User: What surface does this nanobody cover on its target, a PUM-HD domain-containing protein from rice (Oryza)?

Target: MMVMRLKGLMVMMSCQKYGSNVIEKCLTFGSIHDRLVIAADITGAGEDQILMMMMDEHGNYMIQKMLETIADEWVVDLIVTVVNRNFFRLIHNIHGRHVLARLQIMLAARERRRLLALLTPPLDYMG

Starting nanobody: EVQLVESGGGVVQPGGSLRLSCVASRITIRNSFMAWYRQTPGNQRDWLATILIAGGIRYADSVKGRFTVSRDNAKNTVYLQMNSLRPEDTALYYCRDALGDYWGQGTLVTVSS

Here is the predicted structure of the unmutated complex.
């Protein structure tokens, strides 16, 4: 199983030209289990490694792809924590700014969906 | 286009307080990285504070404990509460949308006895 053989190497692989293509395809086309193994490896690597990935020319796309393909709240919360703690470095790094922009868009879209659900009346109107 | 309009500047004695406002249009501040800067003549703009997503806030050491940033999403407005003002806080104060690189026109704060 290819993803299990790469366990412990996901951050390094995500920051390389060929490795990032492999990780991206696993996130996009892989099973739910493959995605969770990748996410667990990246999120478990520690804040410094996640930050390095966000500022890497390949790794920043892998962070964005992980956020797109994995909806779990705890993953998003961890990435938000890393971003908030390291904002100054990220906002002044061209690759980091891509992660900030994607996260802002994703959170705004979630808020819009939540607000629409609260504002949409039931279809059974008495009227 | 995006517009940021600061207000609330004025003249205040040392030790006084002011609250600045930054009203945004054509962007939603709810999930934006909004920041405050200030500038004295002949110098670069100094970063003061940034409101982050999910409630995070960062402050420059020079103003930590004296300045507080907040936002009112319903009014699409960011605030800078400035307490214990000093003469060195005299400056033109700007708000900024950090990702979009949009700046306001600034509001002048003068701290003098």
């Amino acid at each position: 199983m290819m993803v299990m053989r790469l366990k412990g190497l996901m951050v390094m692989m995500s920051c390389q030209k060929y490795g990032s293509n492999v990780i991206e395809k696993c996130l996009t086309f892989g099973s739910i289990h493959d995605r969770l193994v990748i996410a667990a490896d990246i999120t478990g690597a520690g804040e410094d490694q996640i930050l390095m990935m966000m500022m890497d020319e390949h790794g920043n796309y892998m962070i964005q792809k992980m956020l797109e393909t994995i909806a779990d709240e705890w993953v998003v919360d961890l990435i938000v924590t890393v971003v908030n703690r390291n904002f100054f470095r990220l906002i002044h790094n061209i690759h980091g700014r891509h992660v900030l922009a994607r996260l802002q868009i994703m959170l705004a879209a979630r808020e819009r969906r939540r607000l629409l659900a609260l504002l949409t009346p039931p279809l059974d109107y008495m009227g | 286009e995006v517009q940021l309009v600061e207000s609330g500047g004025g003249v205040v004695q040392p030790g006084g307080s002011l609250r600045l406002s930054c009203v945004a249009s054509r962007i939603t501040i709810r999930n934006s990285f909004m920041a405050w800067y200030r500038q004295t003549p002949g110098n670069q703009r100094d970063w003061l504070a940034t409101i982050l997503i999910a409630g995070g806030i960062r402050y420059a050491d020079s103003v930590k404990g004296r300045f507080t940033v907040s936002r009112d999403n319903a009014k699409n407005t960011v605030y800078l509460q400035m307490n214990s003002l000093r003469p060195e806080d005299t400056a033109l104060y700007y708000c900024r949308d950090a990702l979009g690189d949009y700046w306001g026109q600034g509001t002048l704060v003068t701290v003098s006895s």

Reply: It covers a helical face where hydrophobic target residues such as V80, F87, I91, L100 and L107 lie among polar N84 and Q104 and charged R97 and E111. Numbering runs sequentially along each chain, with no antibody scheme. All structures and outcomes here come from calculation, not experiment.

User: Taking the starting nanobody as the current lead, what does F to V at position 33, in CDR1, do?

Reply: It is computed to be strongly unfavorable. The binder's F33 rests against target F87 and L100, and with valine no reliable complex is predicted. The shorter side chain probably cannot fill that hydrophobic space.

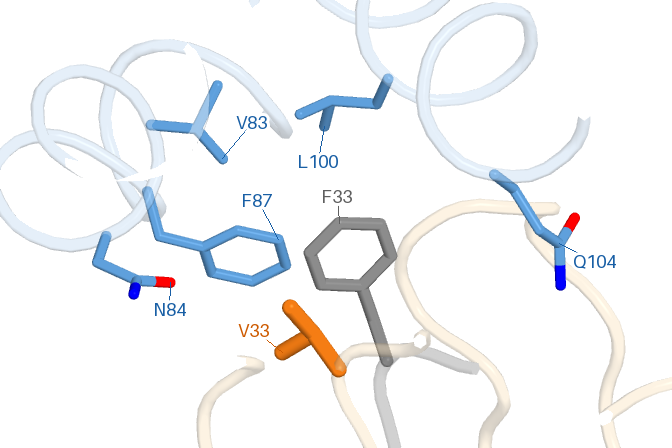
F to V at position 33 near target F87 and L100, with the old side chain gray, the new one orange and target residues blue. Only one of the repeated predictions is pictured each time, with dashes for its possible hydrogen bonds; the text counts only contacts that most of the models share.

User: What about R to H at position 30, L to I at 52, G to W at 56 and L to W at 99?

Reply: Together they are computed to be neutral, so the lead stays. The binder's W99 keeps leucine's contacts with target I91, R97, L100 and A101, and I52 still meets N84 and F87. H30 gives up the salt bridge to target E111, while W56 adds packing against T81 and N84. Gains and losses may cancel.

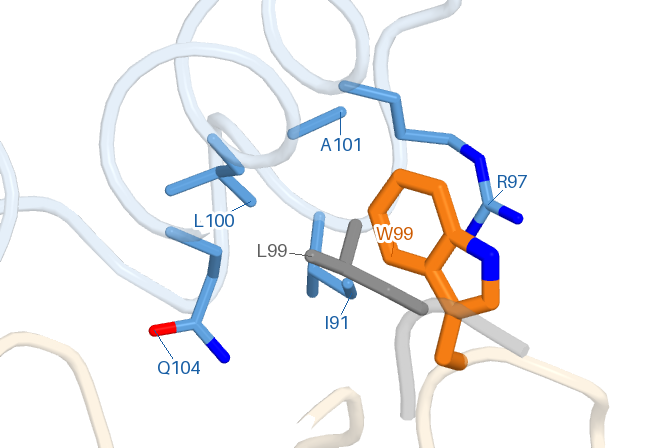
L to W at position 99, with target I91, R97, L100 and A101.

User: And L to Q at position 99, in CDR3?

Reply: This mutation is computed to be highly unfavorable, leaving no dependable pose. Leucine lies among target I91, L100, A101 and R97, whose long side chain is partly nonpolar. A polar amide likely suits those surroundings poorly.

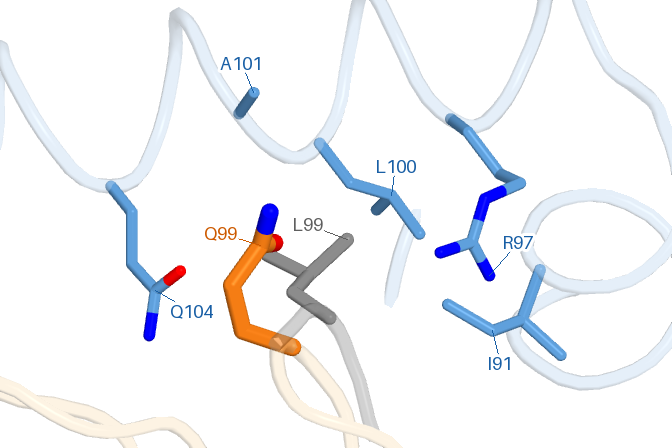
L to Q at position 99 beside target I91, R97 and L100.

User: How does a mutant with T to D at position 28, I to Q at 57, R to F at 58 and G to N at 100 fare?

Reply: It is computed to be very unfavorable, and its placement becomes uncertain. Of the four original residues, only R58 has a steady contact, a hydrogen bond to the backbone of target R85. The contacts do not single out a cause.

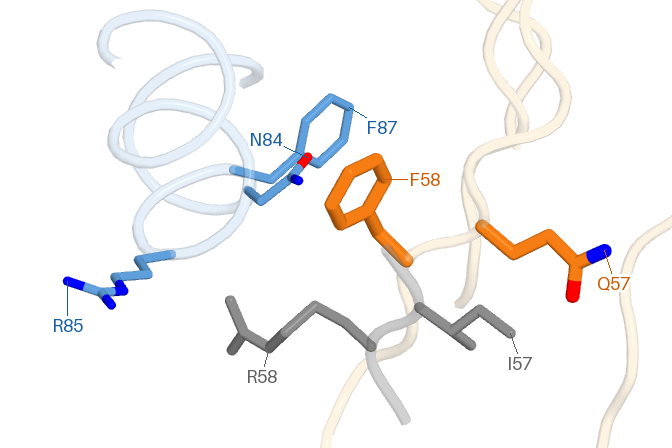
R to F at position 58 and I to Q at 57, near target N84, R85 and F87.

User: What comes of A to M at position 98, in CDR3?

Reply: That is computed to be favorable, and the mutant becomes the current lead. Alanine touches target I91, whereas methionine reaches F87. Its long, flexible side chain plausibly covers the aromatic ring better, even though the binder's I53 loses contact with target V80.

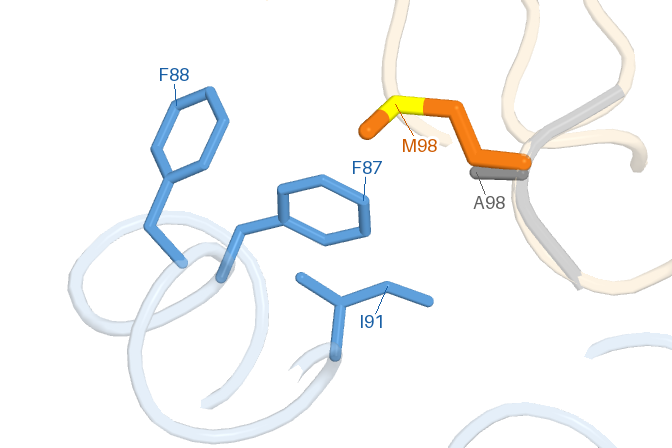
A to M at position 98, with target F87, F88 and I91.

User: Suppose we add N to F at position 31, I to V at 53, I to Q at 57 and R to V at 58?

Reply: The set is computed to make no real difference and is not kept. F31 adds a backbone hydrogen bond to target Q104 and packing against E111, while V53 loses L103. Residue 57 stays clear of the target, and V58 lies against target F88, as arginine does in this lead.

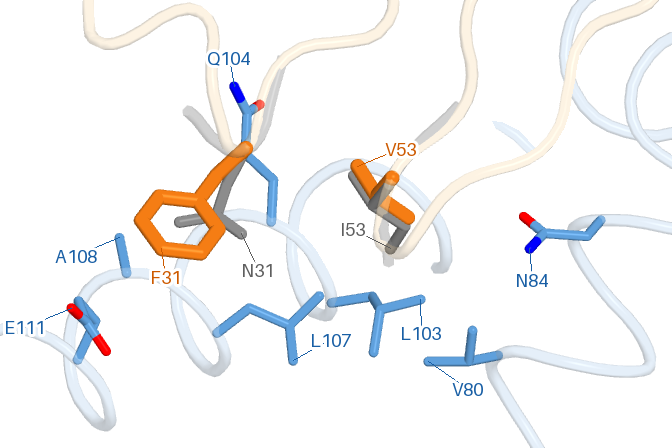
N to F at position 31 and I to V at 53, with target L103, Q104, L107 and E111.

User: What happens with L to S at position 99?

Reply: Serine is computed to be strongly unfavorable. The binder moves to a different pose, where S99 merely grazes target A40 and has none of leucine's contacts. As with glutamine, a polar side chain seems unable to hold the patch around target I91 and L100.

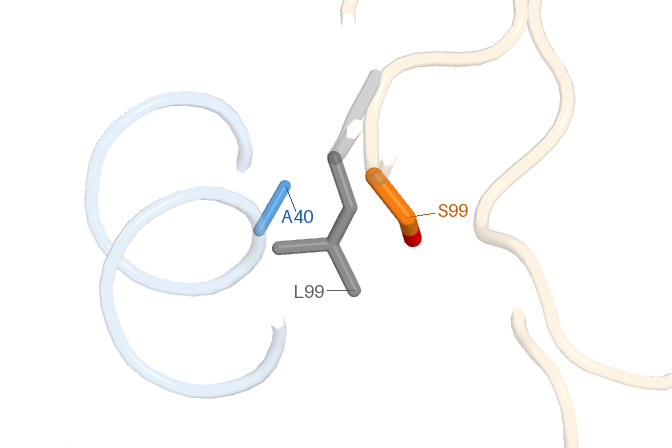
L to S at position 99 near target A40, with the old binder laid onto the new pose.

User: And I to V at position 53, in CDR2, by itself?

Reply: Alone it is computed to be favorable, giving a new lead that also carries M98. Valine keeps the backbone hydrogen bond to target N84 and the packing on L107, and trades L103 for V80. It may sit more comfortably there, a benefit the accompanying mutations perhaps masked earlier.

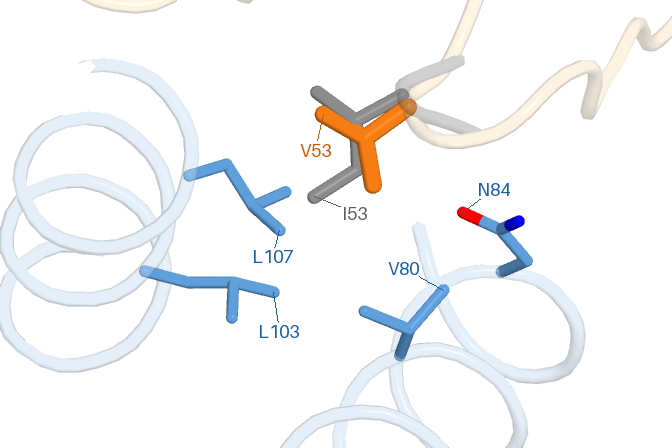
I to V at position 53 among target V80, N84, L103 and L107.

User: What does R to Q at position 58 do?

Reply: Its computed effect is neutral, and the lead is unchanged. Packing against target F88 gives way to a hydrogen bond with the backbone of N84. The positive charge appears dispensable here.

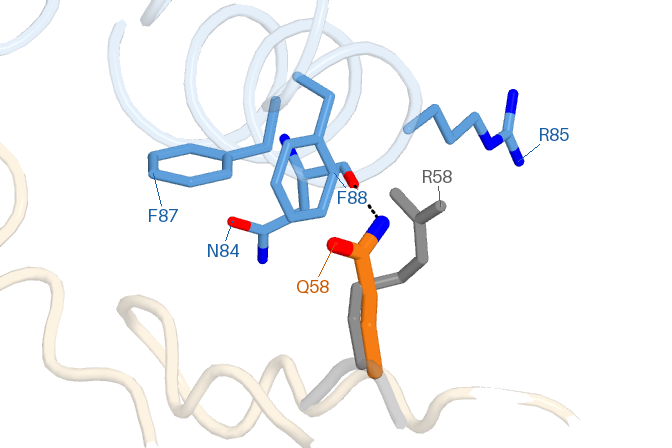
R to Q at position 58, with target N84 and F88.

User: How about V to L at position 53, A to Y at 54, I to T at 57 and R to Q at 58?

Reply: This CDR2 mutant is computed to be favorable, and all four mutations enter the lead. L53 reaches target V80, L103 and L107 together, retaining the backbone bond to N84. Where alanine only brushes V80, Y54 packs against V80 and D77 and hydrogen bonds to D77. T57 makes no steady contact, Q58 rests on F88, and the binder's N31 gains a backbone bond to Q104. The wider coverage from 53 and 54 is a plausible cause, though neither mutation is isolated.

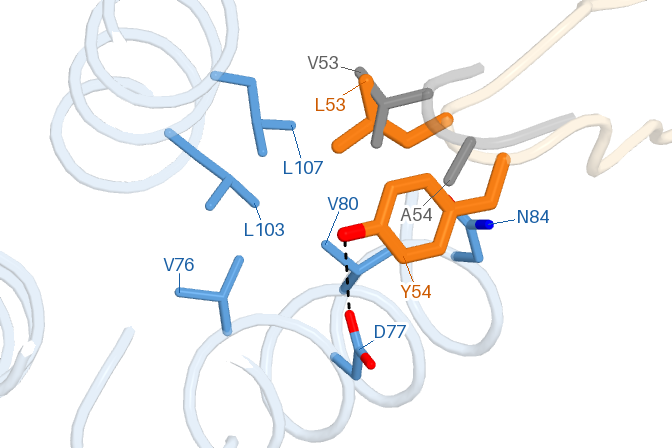
V to L at position 53 and A to Y at 54, with target D77, V80, L103 and L107.

User: What about L to N at position 52?

Reply: It is computed to be very unfavorable. Leucine packs against target N84 and F87, while asparagine retains only F87. The two are similar in size, so the loss of nonpolar surface beside that ring is the likely problem.

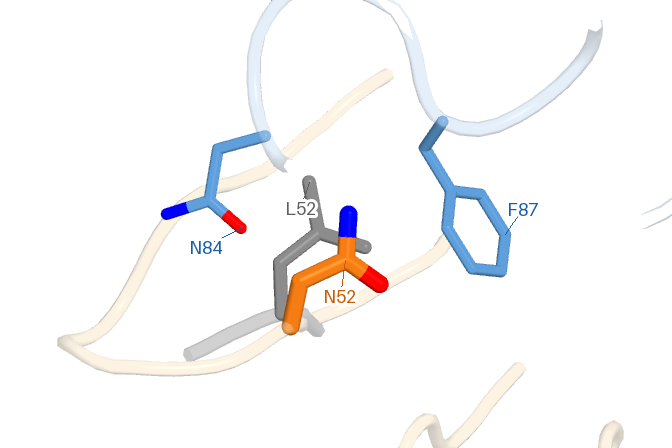
L to N at position 52 beside target N84 and F87.

User: And F to H at position 33, T to S at 50, L to V at 53 and L to R at 99?

Reply: The combination is computed to be highly unfavorable, with no trustworthy pose. In the lead, F33 covers target V83, F87 and L100, and T50 also touches F87. Histidine and serine are more polar, and arginine at 99 would bring positive charge near target R97. Several of these could contribute.

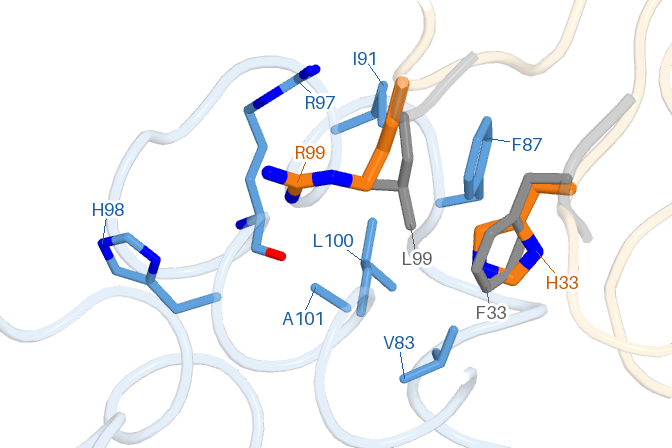
L to R at position 99 and F to H at 33, laid onto the earlier pose near target F87, R97 and L100.

User: What does N to F at position 31 do alone?

Reply: The computed outcome is essentially unchanged, so asparagine stays. Phenylalanine keeps the backbone bond to target Q104 and the contact with L107, and extends to A108 and E111. The binder's R30 also ends up near the like-charged target R114, which might offset the extra packing.

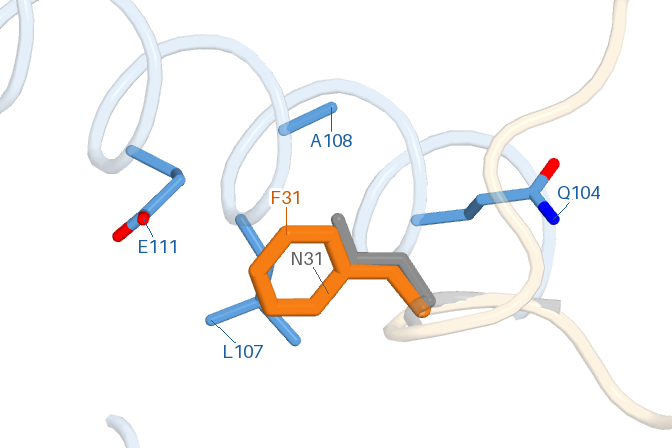
N to F at position 31, with target Q104, L107, A108 and E111.

User: What of R to D at position 30, F to E at 33, L to G at 52 and Y to D at 54?

Reply: These are computed to be strongly unfavorable, and no convincing complex forms. Acids replace the partners of target E111 and D77, inviting repulsion, while E33 and G52 remove hydrophobic cover from F87. Their separate effects cannot be told apart.

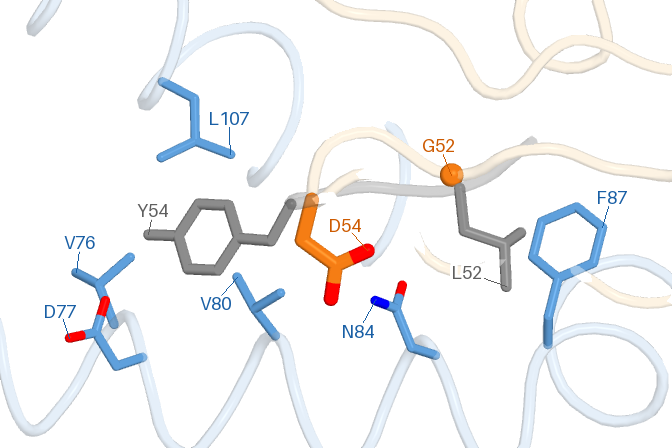
Y to D at position 54 and L to G at 52, laid onto the earlier pose near target D77, N84 and F87.

User: How does G to Y at position 100, in CDR3, turn out?

Reply: It is computed to be neutral and is not adopted. Glycine has no steady contact, whereas tyrosine hydrogen bonds to target Q104, and the binder's M98 gains F88. However, the binder's D101 loses its salt bridge to target R97 and F33 loses V83, which may even things out.

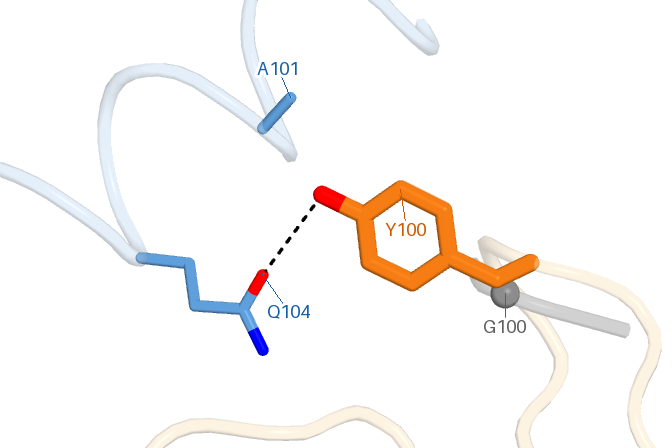
G to Y at position 100 near target A101 and Q104.

User: And R to Y at position 30, N to E at 31, Y to M at 54 and Q to P at 58?

Reply: This mutant is computed to be unfavorable. Y30 packs along target A108, E111, R112 and L115 but forms no salt bridge, and E31 puts negative charge near E111. M54 keeps V80 but loses D77, while P58 still touches F88. Hydrogen bonds from binder residues 31 and 32 to Q104 also disappear. The added packing apparently cannot repay these polar losses.

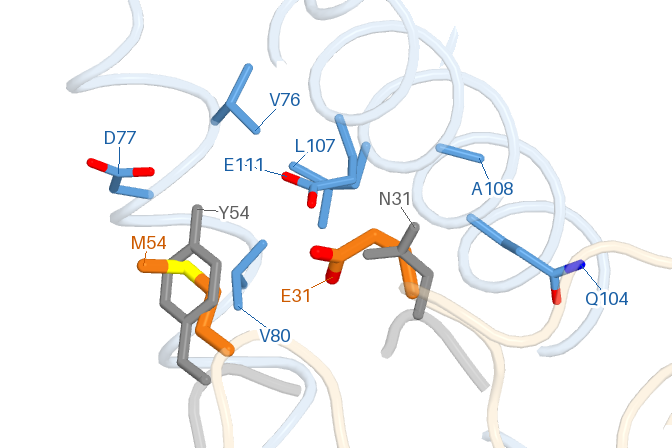
N to E at position 31 and Y to M at 54, with target D77, V80, Q104 and E111.

User: What about G to A at position 56, in CDR2?

Reply: Alanine is computed to be neutral, so glycine remains. The methyl group turns a glancing contact with target N84 into packing, probably too little to matter.

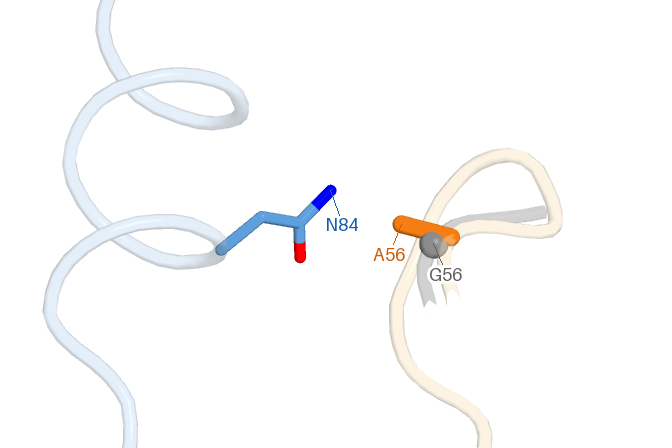
G to A at position 56 beside target N84.

User: And S to A at position 32, in CDR1?

Reply: That is computed to make little difference, and serine is retained. Alanine loses the hydrogen bond to target Q104 and only skims it, suggesting that this bond contributes little.

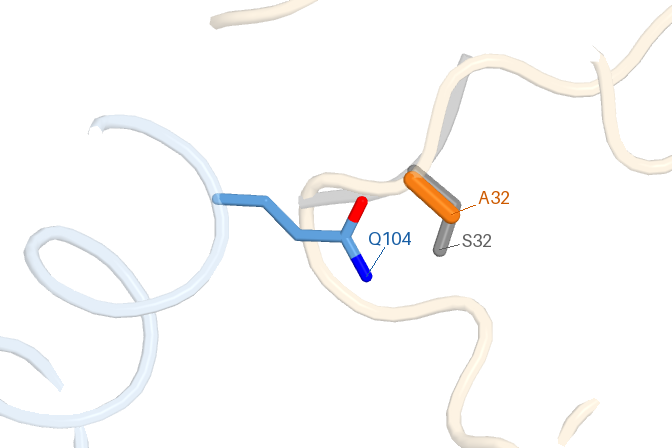
S to A at position 32 beside target Q104.

User: Which design is best overall?

Reply: The lead carrying M98, L53, Y54, T57 and Q58 is computed to be far more favorable than the start, with a confidently predicted interface.

Its sequence: EVQLVESGGGVVQPGGSLRLSCVASRITIRNSFMAWYRQTPGNQRDWLATILLYGGTQYADSVKGRFTVSRDNAKNTVYLQMNSLRPEDTALYYCRDMLGDYWGQGTLVTVSS

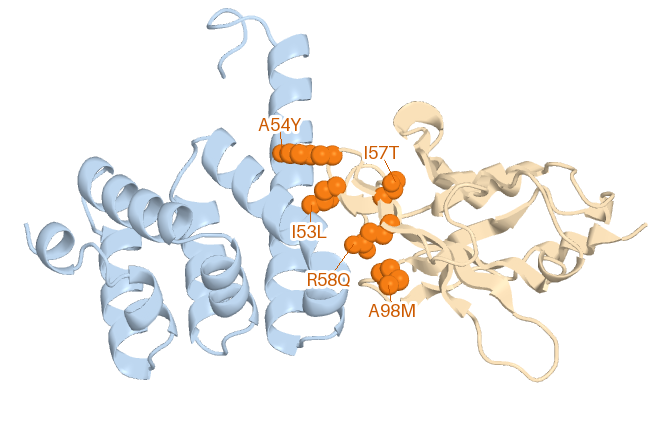
The whole final complex, with the target pale blue, the binder pale orange and side chains that differ from the start as orange spheres.

User: So what does this target want from a binder?

Reply: The predictions favor hydrophobic cover over target F87, I91 and L100, supplied by binder F33, L52, M98 and a large nonpolar residue at 99. They also favor an aliphatic side chain at 53 against target V80 and L107, with its backbone bonded to N84.

Around that core, the best design pairs Y54 with target D77, R30 with E111 and D101 with R97, though none is shown to be essential alone. Binder positions 31, 32, 56, 58 and 100 tolerate the single mutations tried, without gain. The predictions argue against shrinking F33, against polar side chains at 52 or 99 and, less certainly, against acids facing target D77 or E111.